Mutations in a minibinder against a Bacillaceae amidase

A tryptophan on a helix of the N-acetylmuramoyl-L-alanine amidase from Bacillaceae marks the site examined here, with a lysine-bearing loop just after it and a glycine-rich loop nearby. The target belongs to a family of enzymes that cleave bacterial cell walls, and the binder is a 65-residue minibinder. All structures and effects on binding described below come from computational prediction, and none is a laboratory measurement.

Target sequence: MKIIHMFIPENKKPKYTVNGKKVTFKMNPEYITIHETANTAKGANDLAHAKLQANGNSRQASWHLQVDEDSCYQSLPFDEAGMHAGDGTFGDGNRKSIGIEICVNSDGNFEKSVQNAAIITAQLMKQFNIPIQKVVPHKHWSGKNCPTNLLKRWQGFINSCAEERIKLDKVNAAVVEEKKEANRMYKPSNTEMINATSRVLNRLANKAVHGDEAISSEHRASLLKGELPLDDAIGLIYTALDRVLIIGDKK

Starting binder sequence: MKKELEEKLKKKFKEDGYNKRVLSGIIEIAGDVDEDDEDDVEEFLDRASENGYGLHIVDLLDSIF

Co-folded model of the target and the binder:
Amino acid sequence: MKIIHMFIPENKKPKYTVNGKKVTFKMNPEYITIHETANTAKGANDLAHAKLQANGNSRQASWHLQVDEDSCYQSLPFDEAGMHAGDGTFGDGNRKSIGIEICVNSDGNFEKSVQNAAIITAQLMKQFNIPIQKVVPHKHWSGKNCPTNLLKRWQGFINSCAEERIKLDKVNAAVVEEKKEANRMYKPSNTEMINATSRVLNRLANKAVHGDEAISSEHRASLLKGELPLDDAIGLIYTALDRVLIIGDKK
Amino acid sequence: MKKELEEKLKKKFKEDGYNKRVLSGIIEIAGDVDEDDEDDVEEFLDRASENGYGLHIVDLLDSIF
């Protein structure tokens, strides 16, 4: 699922006060914290919440992502701590977790928004190597009844995140298999075919005959190691044919 | 802080299910807050907000005053 960036400008960003100074903290995410916006107003979708943060109107709160049925907006870099867990300046929820707000606007589709939240959560679990046990509700950190609706079926949400996480491995396996097919090596079925290919590649590499158009001797070396890519072998065959059929023609 | 105010905070946090570690942090930043001084209360709420306790904690605290 694509994440759209709408970062909070530095001069509008909520900041911690430590020893009288406004500071932000870097983080390496260890948890993902799930929230609901609790704003049922019409139009209170993820874009509205991203704008709220970007305009400096989030009332000294900040979180990384808001998600609805259509999209997901990012308001903070993932290597920066937000102010979302309610567990204080040095709380692990604030300092070590990515905060995700699921929209609950009345004109939205909450079930689809929850599905999208699970997809995004799985993506972040993979990106930051965060185990499913460290996907936690806001309640985990402070005791607040949040996310209000999902807490009633929390295990179901966790199961959805785990399912989406597994899907990412299957998609990656399919991509790796397709890439492996595209990088297939030229492996003829007998030694005579290899020897014939070797002779052709050796002739094409002869600088006395081909000058600056001589191919690299590395193609033949690769063939002999079983490391000549199939697409290169095909292209080199056509190079040889071109030189015989076009260059070698005499009138 | 006055003992009466601390007991109000303990009661409210227990009723609303907030954990004791959050309560301890709030008591620390409250210091000697005078609940009858509107400016003192406002500054305490600002400290809670700026010390990472967030809107829901600030609203809970505001409901006590």

In the starting model, binder Y18, N19 and V22 gather around target S142, and N19 hydrogen bonds to the backbone of target W141. Binder residues 50 to 53 run from the end of helix 3 into a loop, meeting target T17 and the glycine-rich stretch around G88. On binder helix 4, L55 rests against target R59, and H56 against target H138 and K144. Mutations always refer to the binder. Each mutant is made from, and compared with, the best design so far, called the template.

Mutant 1 combines D16->G, N19->R, V22->F and N51->Q, and is predicted to destabilize the complex severely. No reliable placement on the target emerges. In the template, D16 only grazes target G143, but N19 bonds to target W141 and S142, V22 lies against target D87 and S142, and N51 bonds to target T89. Larger side chains at these closely fitted positions may be hard to accommodate, although no single mutation can be blamed.

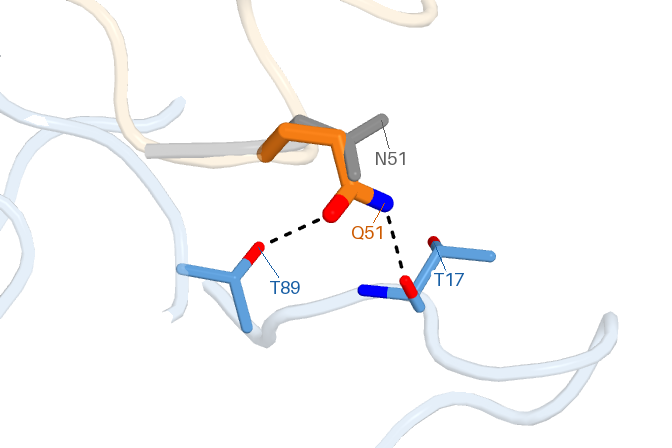
N51->Q is shown with target T17 and T89, with the old side chain in gray, the new one in orange and target residues in blue. In every panel, a dashed line is a polar contact in that particular model; the text goes by what most predictions agree on, which may be fewer bonds.

Mutant 2, with L55->D and H56->Y, leaves predicted binding essentially unchanged. D55 stays against target R59 and adds a salt bridge that leucine cannot make. Y56 keeps the contact with target K144 but gives up the histidine's hydrogen bond and packing with target H138, while binder Y18 leaves target S142. The gain and losses may cancel, and the starting design remains the template.

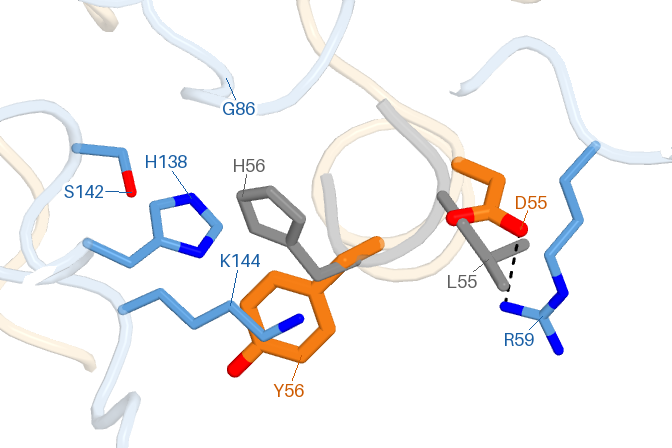
H56->Y and L55->D are shown with target R59, H138, S142 and K144.

In mutant 3, H56->F has no appreciable effect on the predicted stability of the complex. Phenylalanine cannot hydrogen bond to target H138, but its ring lies against that residue and K144 and also reaches target G86 and S142. Binder Y18 again loses touch with S142. Broader packing appears to make up for the missing bond without offering more, and the mutation is not kept.

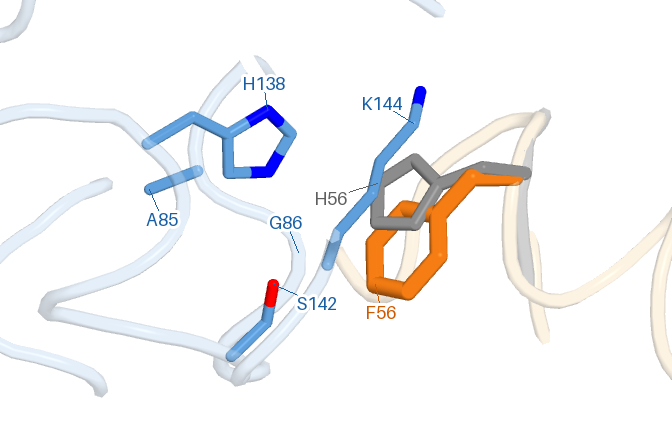
H56->F is shown with target G86, H138, S142 and K144.

N51->L, in mutant 4, is predicted to impair binding. The template's asparagine, at the end of helix 3, engages target T89 through both its backbone and its side chain, whereas the mutant has no dependable binding mode. Leucine is similar in size but lacks the amide, which suggests that this position needs a polar group.

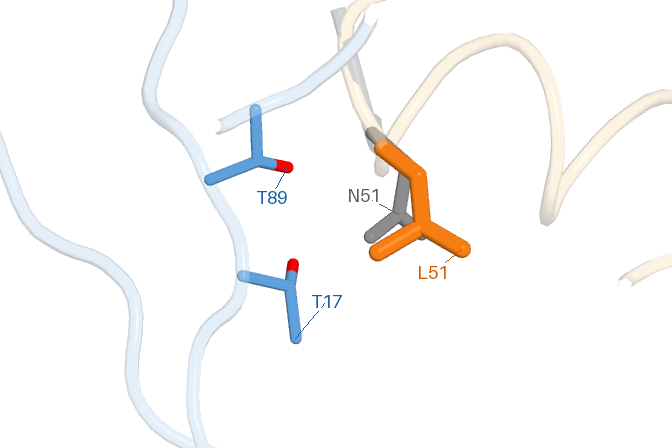
N51->L is shown with target T17 and T89.

Mutant 5 carries G52->T, which is predicted to destabilize the complex greatly. The model no longer settles on a position for the binder. In the template, this loop glycine forms backbone hydrogen bonds with target G88 and N94. Glycine permits close approach and backbone angles that other residues disfavor, so a branched threonine probably either crowds the target or distorts the loop.

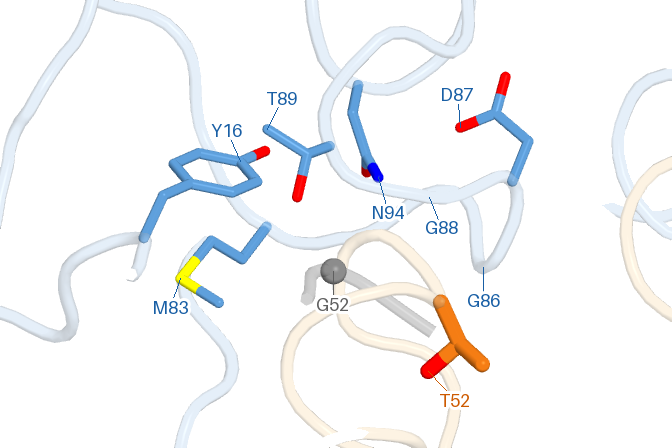
G52->T is shown with the mutant laid onto the template's pose, near target D87, G88, T89 and N94.

With R21->N, mutant 6 is predicted to improve binding substantially. R21, on helix 2, has no persistent target contact, and N21 only brushes target D87 and W141. Nearby, binder N19 gains a hydrogen bond to the backbone of target H140. Removing a long, charged side chain may let this region seat more closely, though the small contact changes do not fully explain so large an effect. This mutant becomes the template.

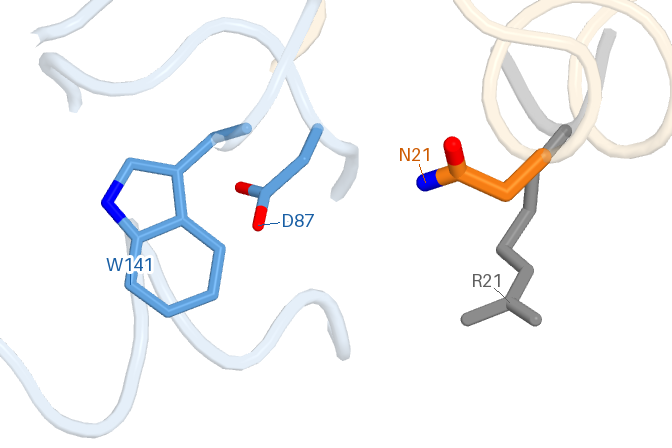
R21->N is shown with target D87 and W141.

Mutant 7 introduces H56->W and is predicted to impair binding sharply. In the current template, H56 lies against target K144 alone. Tryptophan adds target G86 and S142, while binder Y18 gains target G143 and binder V22 gains target D87. These contacts do not explain the loss. The indole may be too bulky where single rings were tolerated on the earlier template, and more contact evidently need not mean a better design.

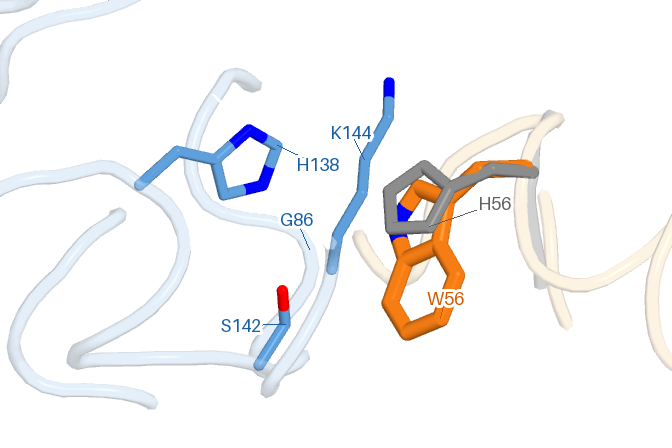
H56->W is shown with target G86, H138, S142 and K144.

In mutant 8, S63->D is predicted to destabilize the complex. Neither residue at this position, near the end of helix 4, makes a lasting contact with the target, so the interface offers no explanation. The serine stays.

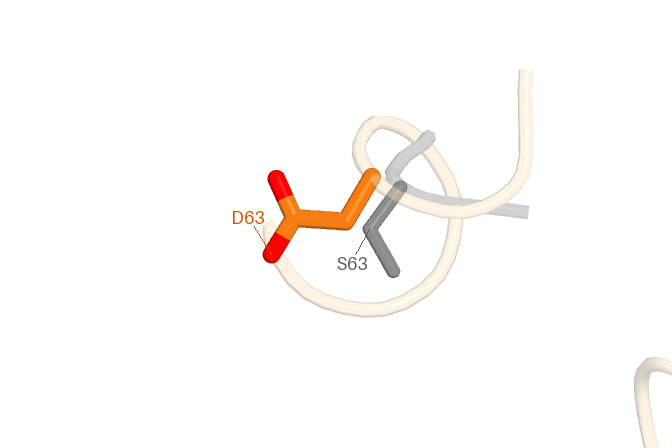
S63->D is shown, with no target residue close enough to be drawn.

Mutant 9 pairs D16->N with H56->D and is predicted to stabilize the complex. Position 16, on helix 1, has no regular target contact before or after. D56 remains against target K144 and now forms a salt bridge with it, as suits a carboxylate beside a lysine. That bridge is the likeliest source of the gain, but the mutations are not tested separately. Both pass into the new template.

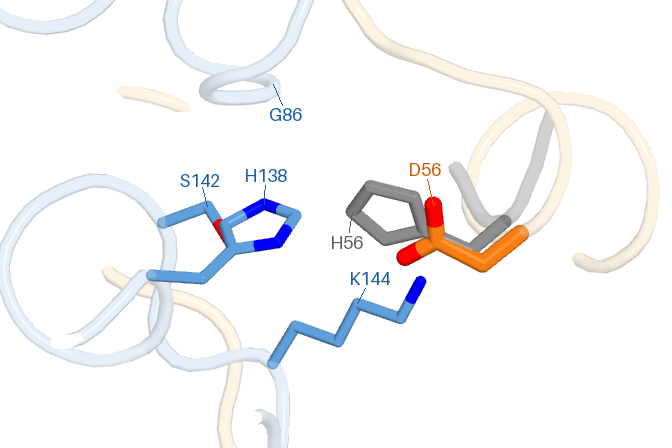
H56->D is shown with target G86, H138, S142 and K144.

L45->K and R47->N together, in mutant 10, are predicted to impair binding. Both positions lie on helix 3, without stable target contacts in either design. Elsewhere, binder N19 loses its bond to the backbone of target H140, and binder E50 no longer packs against target T17. The effect seems indirect, perhaps because replacing a hydrophobic leucine disturbs the binder's own packing. The template is retained.

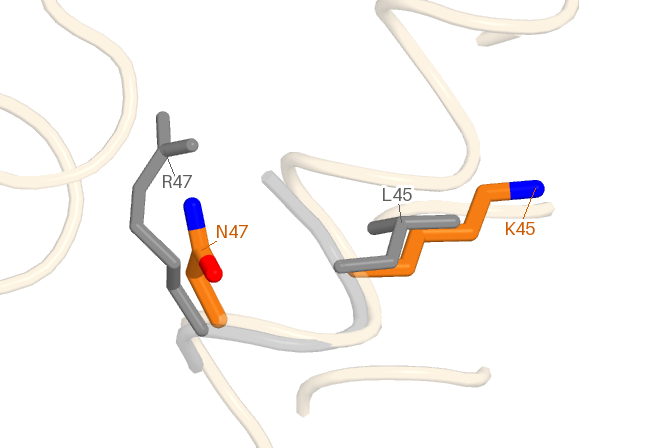
L45->K and R47->N are shown, with no target residue close enough to be drawn.

Mutant 11 contains N21->D, V22->P, E50->D and L55->Y. It is predicted to destabilize the complex markedly, and no convincing docked arrangement is found. In the template, N21 sits near target D87, V22 touches target S142, E50 bonds to target T17 and forms a salt bridge with target K22, and L55 meets target R59. Proline could disrupt helix 2, D21 could repel D87, and the shorter D50 might fall short of its partners, but these possibilities cannot be separated.

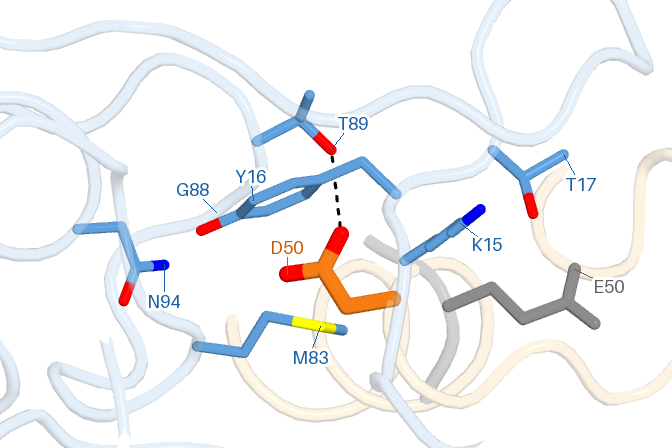
E50->D is shown with target K15, Y16, T17 and T89.

For mutant 12, N19->G with N21->H, the prediction is strongly impaired binding. The binder's position becomes uncertain. Glycine removes the amide through which N19 bonds to the backbone of target H140 and W141, and histidine puts a larger group beside target D87 and W141. Either change could unseat this part of the binder.

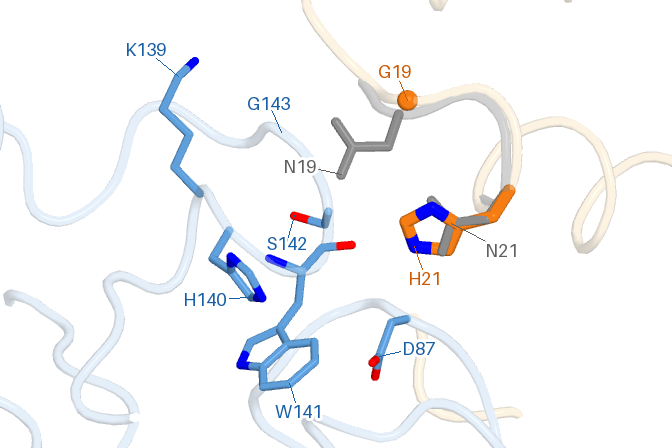
N19->G and N21->H are shown with the mutant laid onto the template's pose, near target D87, H140, W141 and S142.

Mutant 13 makes the single mutation N19->E, which is predicted to destabilize the complex heavily. E19 preserves the backbone hydrogen bond and packing with target S142 but loses the bonds to the backbone of target H140 and W141. An asparagine amide can donate hydrogen bonds to backbone carbonyls and a carboxylate cannot, which probably accounts for the loss in this binding mode.

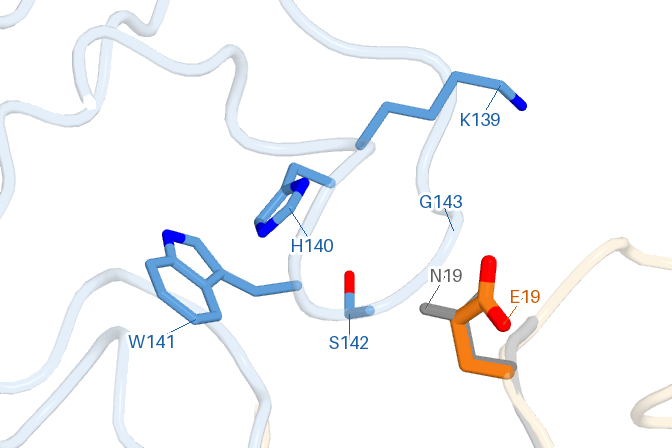
N19->E is shown with target H140, W141, S142 and G143.

V22->P, G52->S, Y53->V and D56->E make up mutant 14, which is predicted to impair binding severely. It yields no trustworthy model of the complex. The mutations affect the template's V22 contact with target S142, the close approach of G52 to target G88 and N94, the packing of Y53 on target D87 and G88, and the D56 salt bridge with target K144. The result agrees with a need for glycine at 52, although the proline or the other changes could also be responsible.

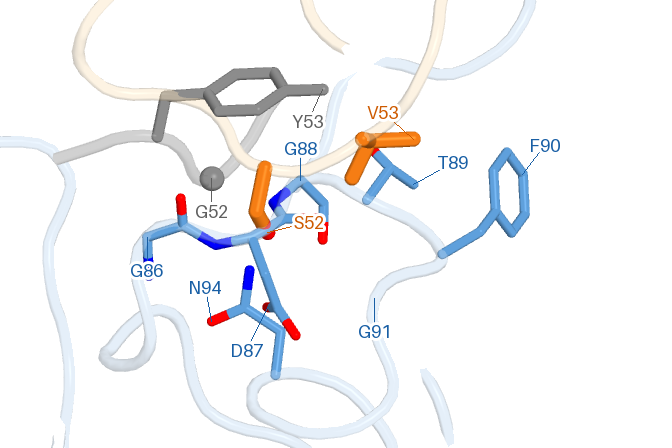
G52->S and Y53->V are shown with the mutant laid onto the template's pose, near target D87, G88, T89 and N94.

Mutant 15 repeats S63->D on the current template, and predicted binding is about the same. Position 63 again stays clear of the target. The penalty seen in mutant 8 therefore may depend on the background or reflect variation between predictions. The mutation is not adopted.

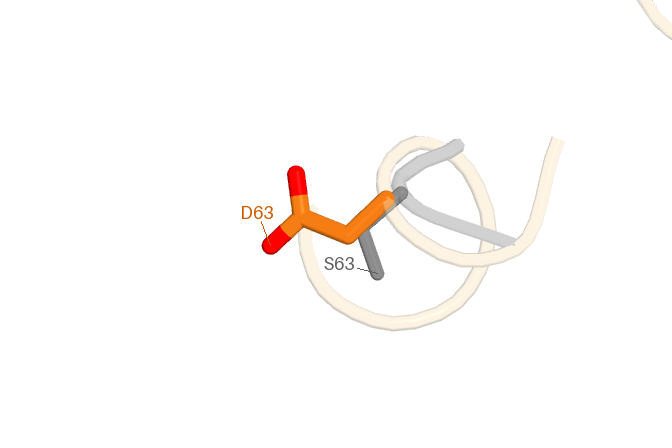
S63->D is shown on the current template, with no target residue near enough to be drawn.

Mutant 16 brings together N19->E, K20->E, R47->N and L55->D, and is predicted to improve binding. The binder shifts on the target, and none of the mutated residues holds a consistent contact. Position 19 leaves target H140, W141 and S142, position 55 leaves target R59, and positions 20 and 47 remain unengaged. Binder Y18 and V22 lose their packing on target K144 and S142, respectively, and binder E50 loses its backbone bond with target T17. In exchange, binder N21 lies against target F90 and hydrogen bonds to its backbone and to target D92.

The shift may explain why N19->E, so damaging alone, is tolerated here, since the binder no longer relies on that amide. The mutations also make the binder more negative, but none can be credited individually. All are carried forward.

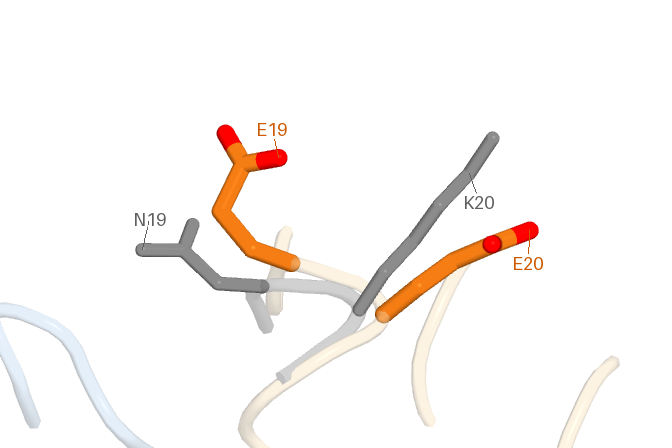
N19->E and K20->E are shown with the old binder laid onto the new pose, and no target residue is close enough to be drawn.

Mutant 16 is the best design overall. It differs from the start by D16->N, N19->E, K20->E, R21->N, R47->N, L55->D and H56->D, and is predicted to bind far better, with a confidently modelled interface.

Final binder sequence: MKKELEEKLKKKFKENGYEENVLSGIIEIAGDVDEDDEDDVEEFLDNASENGYGDDIVDLLDSIF

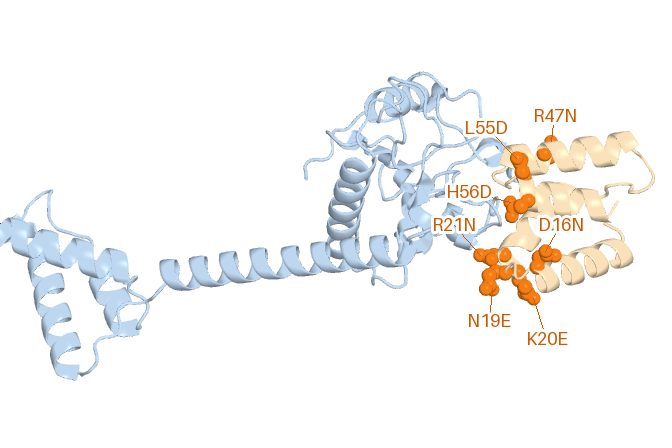
The whole final complex is shown with the target in pale blue, the binder in pale orange and the side chains that differ from the start as orange spheres.

The predictions favor a binder that fits its backbone closely against the target's glycine-rich loop. In the final model, binder G52 hydrogen bonds to target D87, G88 and N94, binder G54 bonds to target G86, and the aromatic Y53 between them covers target D87 and G88. Binder N51 supplies a short polar side chain that bonds to target T89 and the backbone of T17 while resting on Y16. Binder V22 on target D87, E28 at target V18 and N19, and E50 at target Q60 complete the surrounding surface.

On either flank, the models favor small polar residues. Asparagine at binder position 21 gives the clearest single gain and ultimately engages target F90 and D92. Aspartate at 56 pairs with target K144 before the shift, and afterwards lies against S142 and bonds to the backbone of G143. Position 19 appears to need its amide only while it faces target H140 and W141. The predictions argue against a side chain at 52, leucine at 51 and tryptophan at 56 and, less certainly because it is never tested alone, proline at 22.